# Side-chain replacements in a minibinder against a DUF86 protein

The target is a DUF86 domain-containing protein from Acidimicrobiia, or possibly one domain of it. Its binding site is mostly helical, with leucines, alanines and valines lying among charged aspartates and arginines.

Target sequence: MTPAGPDREVVGRRLRALDDALADLEILRDVSVDRLRAEPLTRAAAERLLQVVVDLAIDVNAHLVVTALGRAPATGRESFTLLVDVGAIDQELADRLAPSAGLRNVLVHRYTDIRVELVAAAIGPVLDDFAAYVRAVATHIA

Starting binder, 65 residues: MSRFRRIAVEYLREEAAEFIRFLAEHGGQASPEIYELLIRLIGHLFKRIEDFDMFDDEEDFEEAQ

Every structure and effect on binding described here comes from computation rather than experiment. Each mutant is made from the working design, the best so far, and compared with it. Replacements always refer to the binder.

## Q29→L/P32→R

The takeaway for Q29→L/P32→R is that predicted binding deteriorates. Neither Q29 in helix 1 nor P32 in helix 2 holds the target steadily, so their contacts offer no explanation. The mutant cannot be placed reliably on the target.

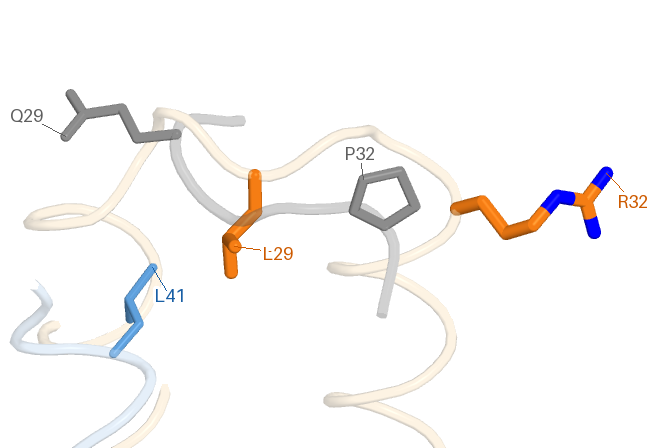
Q29→L/P32→R overlaid on the earlier pose near target L41, with old side chains gray, new ones orange and target residues blue. Dashes in these pictures mark polar contacts in a single prediction; only those that persist from model to model count as bonds in the text.

## L23→R/A30→V/I34→V

With L23→R/A30→V/I34→V applied, binding is expected to weaken. Binder I34 rests against target L41 and T42, loop residue A30 grazes that leucine, and L23 has no steady partner. Shortening I34 may loosen the packing, but the new arrangement is uncertain.

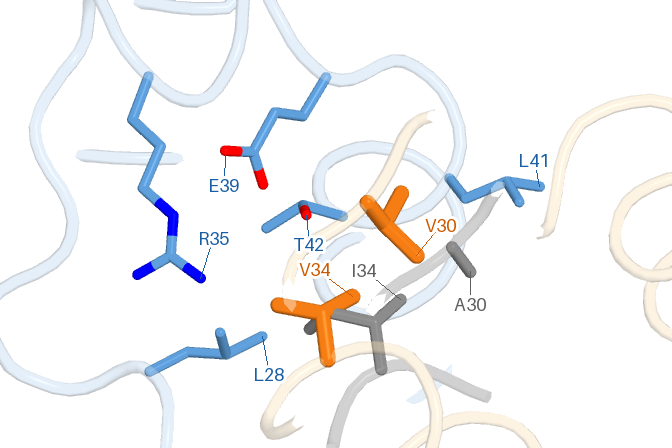
I34→V and A30→V beside target L28, R35, L41 and T42.

## E18→L/H44→N/R48→D

If E18→L/H44→N/R48→D were made, predicted binding would be compromised. Binder E18 pairs with target R110, H44 hydrogen-bonds to target D24, and R48 bridges target D55 and D59. No dependable pose emerges, though an aspartate facing those two acids would plausibly be repelled.

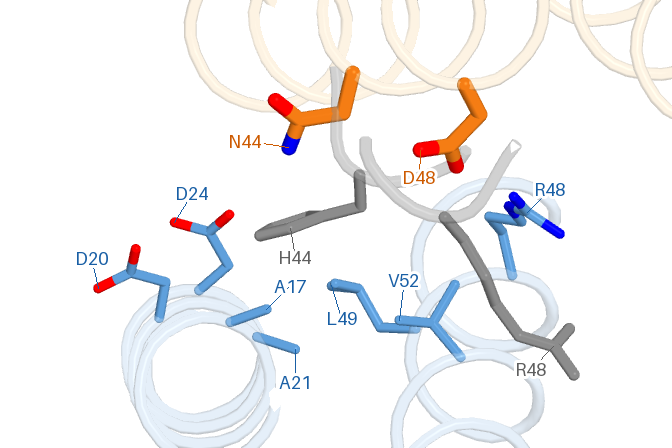
H44→N and R48→D with target D20, A21, D24 and V52.

## R40→Y/L41→W

Against the working design, R40→Y/L41→W is predicted to give a poorer binder. In helix 2, R40 forms a salt bridge with target D24, while L41 nestles against target R48 and L49. Tyrosine removes the charge and tryptophan may be too bulky, although the mutant's contacts are unresolved.

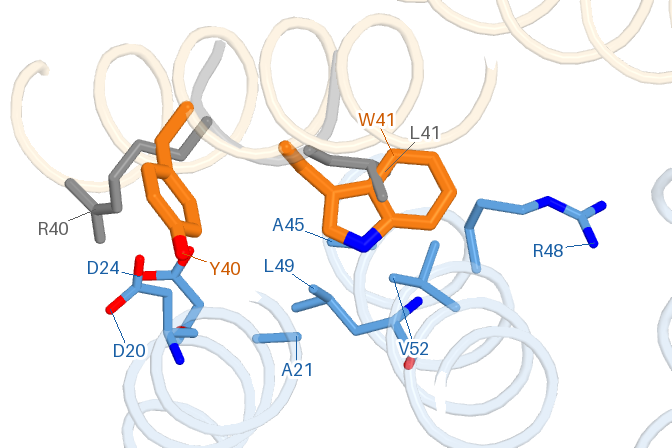
R40→Y/L41→W overlaid on the earlier pose near target D24, R48 and L49.

## A30→E/I34→V

Modelled binding after A30→E/I34→V is reduced, and no clear docking arrangement emerges. A charge beside target L41 and a shorter side chain against target L41 and T42 could each weaken this largely nonpolar contact.

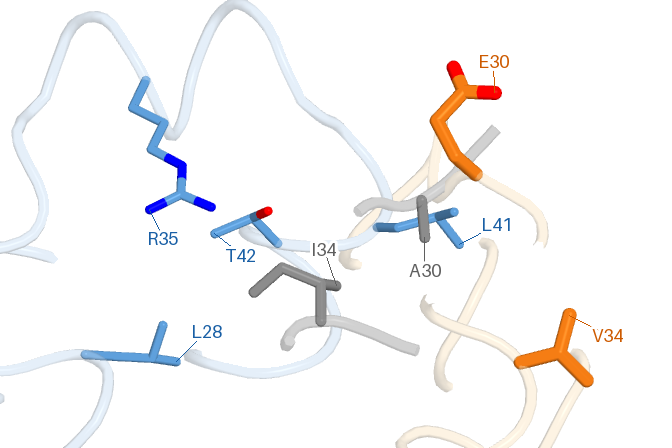
A30→E/I34→V overlaid on the earlier pose near target L41 and T42.

## E15→F/R48→G

Carrying E15→F/R48→G, the binder is predicted to engage the target less readily. Binder E15 pairs with target R48, and binder R48 with target D55 and D59. The mutant's placement is uncertain, but neither new residue can form salt bridges, and glycine may also destabilize helix 2.

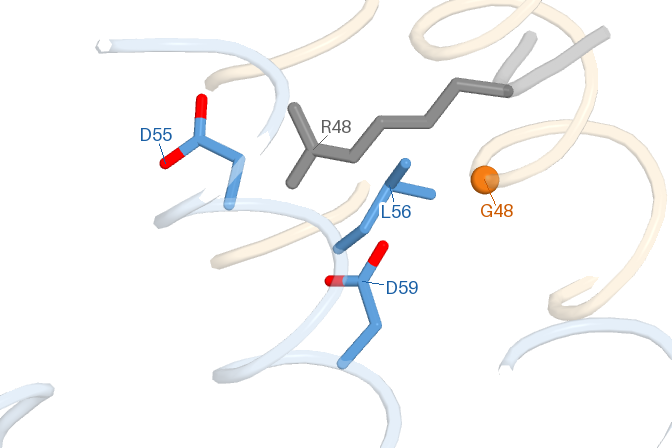
R48→G overlaid on the earlier pose near target D55, L56 and D59.

## F22→W/L41→E/F52→Y

For F22→W/L41→E/F52→Y, the prediction is that binding deteriorates. Binder F22 lies against target L41, and F52 only brushes target D59. Glutamate at binder position 41 might pair with target R48, but would put a charge beside nonpolar target L49. Without a trustworthy pose, the cause stays open.

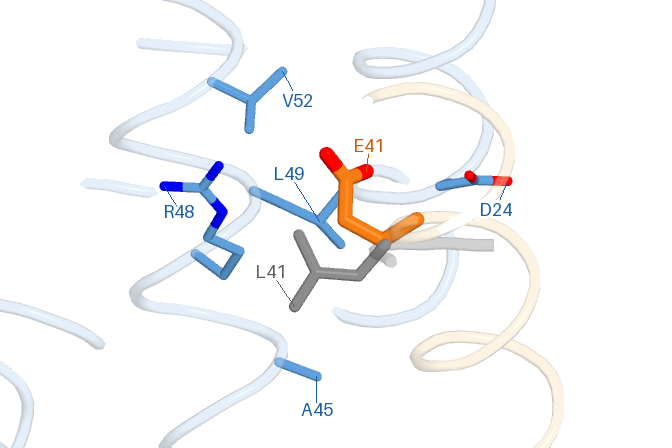
L41→E among target A45, R48, L49 and V52.

## I7→R/E18→L/L45→M

With I7→R/E18→L/L45→M applied, computed binding is enhanced. Binder L45 only skims target V52, whereas the longer, flexible methionine reaches target R48. Position 18 gives up its salt bridge to target R110, and position 7 has no steady contact either way. The new packing may help, though no replacement is tested alone. This mutant becomes the working design.

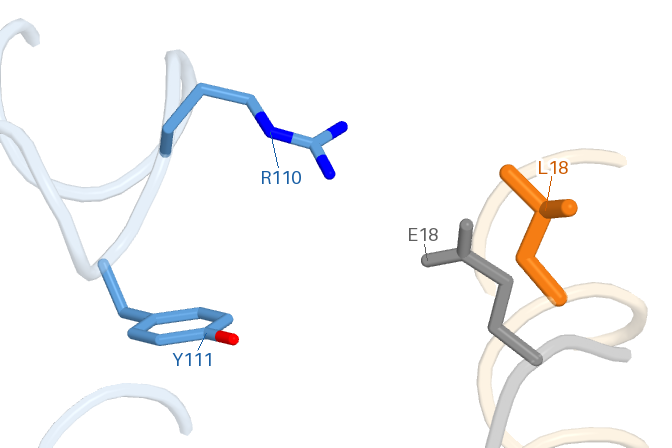
E18→L near target R110 and Y111.

## F22→L/A30→V/E62→A

If F22→L/A30→V/E62→A were made, binding would be expected to improve greatly. Binder L22 and V30 both keep contact with target L41, although position 22 lets go of target A44. Loop position 62 remains unengaged.

Elsewhere, binder F19, I34 and M54 gain packing against target A44, R35 and R13, respectively, while I34 leaves target L41 and M45 leaves target R48. A better overall fit may explain the gain. All three replacements are carried forward.

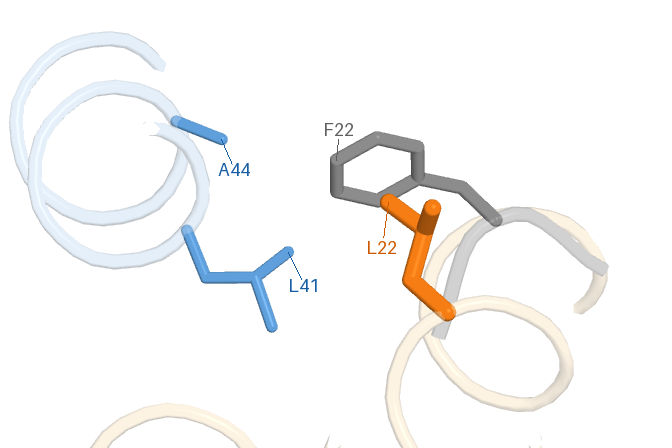
F22→L beside target L41 and A44.

## I34→V/E50→V/F55→Q

Relative to the working design, I34→V/E50→V/F55→Q is predicted to give a far poorer binder. Along helix 2, I34 meets target R35 and T42, E50 pairs with target R13, and F55 covers target E9, V10 and R13. Losing a charge and nonpolar surface together may explain why no reliable pose is found.

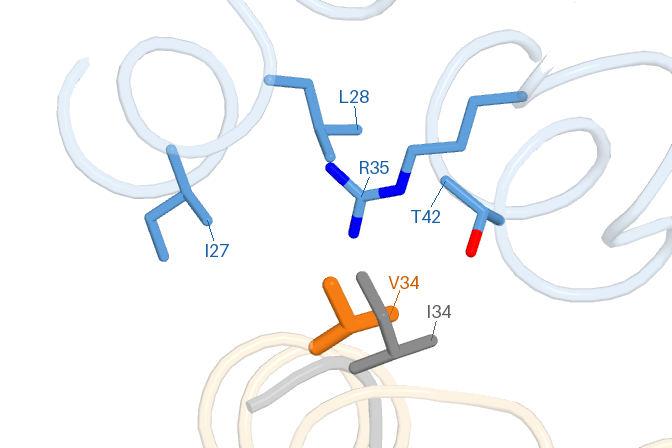
I34→V among target I27, L28, R35 and T42.

## E10→Q/Q29→L/D57→A

Predicted binding after E10→Q/Q29→L/D57→A is reduced. None of these helix 1 and loop positions holds the target steadily, before or after. Binder M45 even regains contact with target R48, so the contacts do not explain the decline.

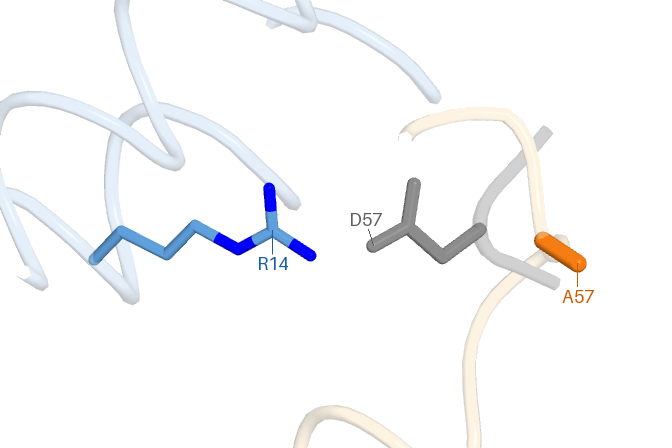
D57→A near target R14.

## Y11→L/K47→S/F61→M

Bearing Y11→L/K47→S/F61→M, the binder is expected to bind far less readily. Binder Y11 hydrogen-bonds to target Q51 and the backbone of target V108, which a leucine side chain cannot do. Loop residue F61 lies against target I58, P73, T75 and G76, while K47 grazes target D20. Either aromatic loss could matter, but the new contacts cannot be established.

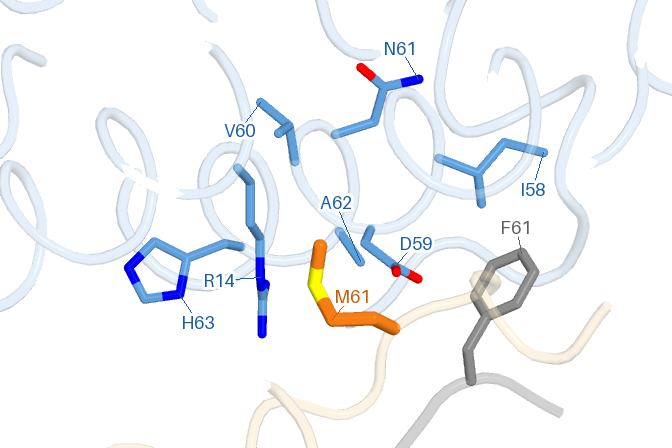
F61→M overlaid on the earlier pose near target R14, I58 and D59.

## E10→Q/Y11→S/V30→A

The takeaway for E10→Q/Y11→S/V30→A is weaker modelled binding. Binder S11 loses tyrosine's hydrogen bonds and packing, A30 scarcely reaches target L41, and position 10 stays unengaged. The binder shifts, gaining some contacts and losing others, which suggests that the larger side chains help seat it.

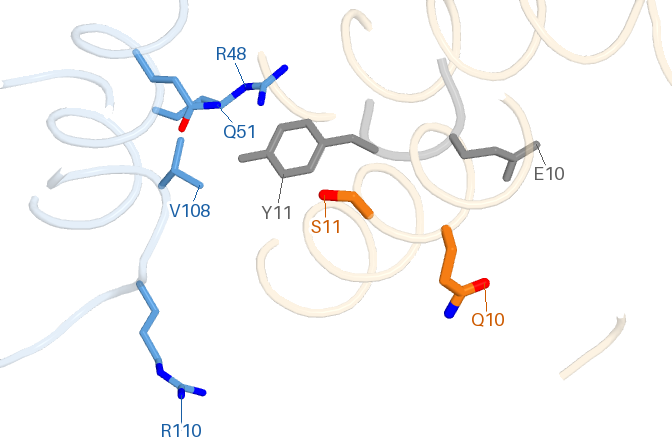
Y11→S and E10→Q with target R48, Q51, V108 and R110.

## F4→A/I20→E

With F4→A/I20→E applied, binding is predicted to strengthen. Neither helix 1 position has a steady target partner before or after, and binder F61 loses its packing against target I58 and P73. The contacts leave this gain unexplained. Both replacements join the working design.

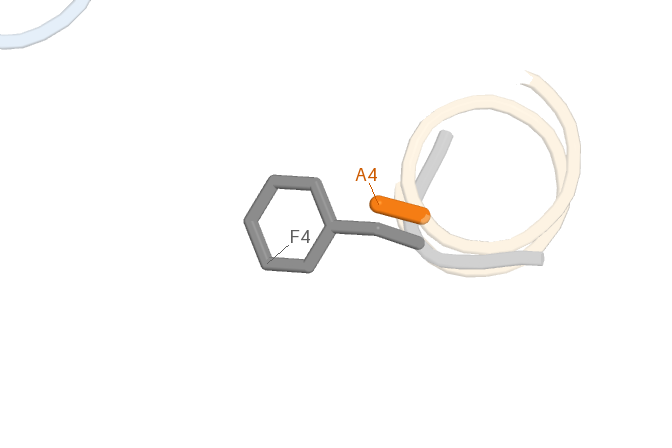
F4→A, with no target residue close enough to draw.

## Q29→L/I34→V

If Q29→L/I34→V were made, computed binding would suffer. Position 29 remains unengaged. Binder I34 sits against target T42, whereas valine, one carbon smaller, only brushes target T42 and R35. Lost reach is a plausible cause, though Q29→L may contribute.

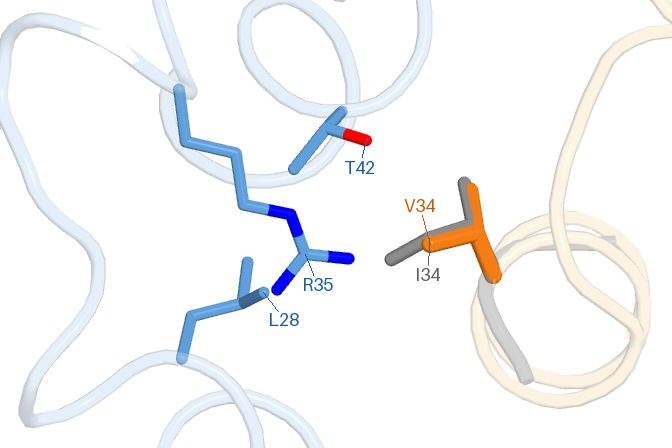
I34→V beside target L28, R35 and T42.

## I34→V/H44→N

Against the working design, I34→V/H44→N is predicted to leave a much poorer binder. Binder H44 lies over target D20 and A21 and hydrogen-bonds to target D24. Asparagine can also hydrogen-bond but lacks the ring, which may compound valine's shorter reach toward target T42. The mutant's pose is too uncertain to check this.

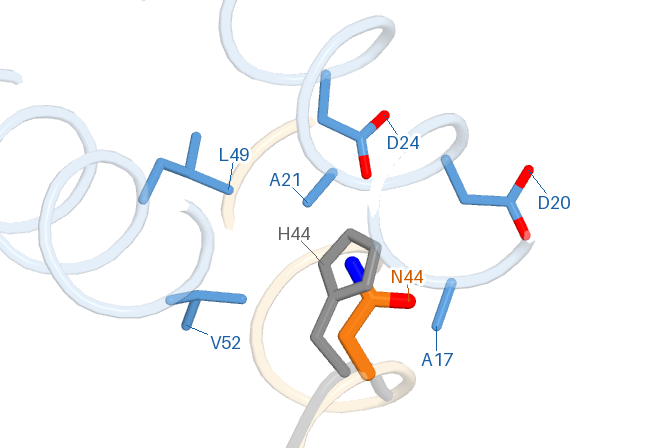
H44→N overlaid on the earlier pose near target D20, A21 and D24.

## The final design and what the target favors

The best design combines I7→R/E18→L/L45→M, F22→L/A30→V/E62→A and F4→A/I20→E. It is predicted to bind far better than the start, with a confidently modelled interface.

Final sequence: MSRARRRAVEYLREEAALFERLLAEHGGQVSPEIYELLIRLIGHMFKRIEDFDMFDDEEDFAEAQ

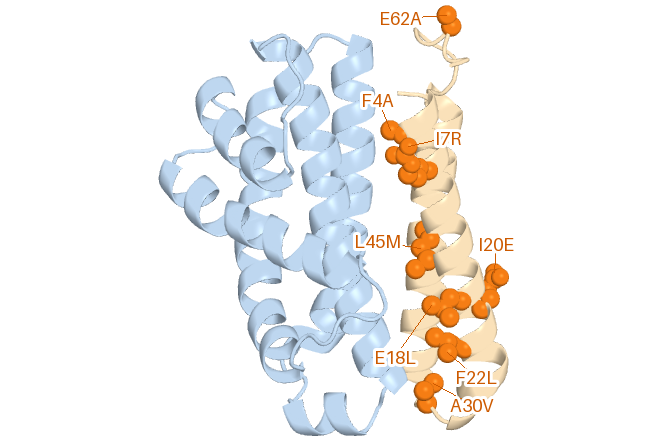
The final complex, with the target pale blue, the binder pale orange and side chains that differ from the start as orange spheres.

The predictions favor a nonpolar center. Binder L22, V30 and L38 gather around target L41, binder L37 and L41 meet target L49, F19 covers target A44 and R48, and I34 reaches target T42. Farther along, binder M54 and F55 rest against target R13 and V10, respectively.

Around this center, the models favor complementary charges: binder E14 and E15 for target R110, E15 also for target R48, D51 for target R13 and R14, R40 for target D24, and binder R48 for target D55 and D59. Rings that both pack and hydrogen-bond appear to suit binder positions 11 and 44.

The predictions argue against shortening binder I34, shrinking Y11 or H44, removing the charge of binder R48, or putting charge or great bulk at binder position 41. Each caution is an inference, because every mutant changes several residues together.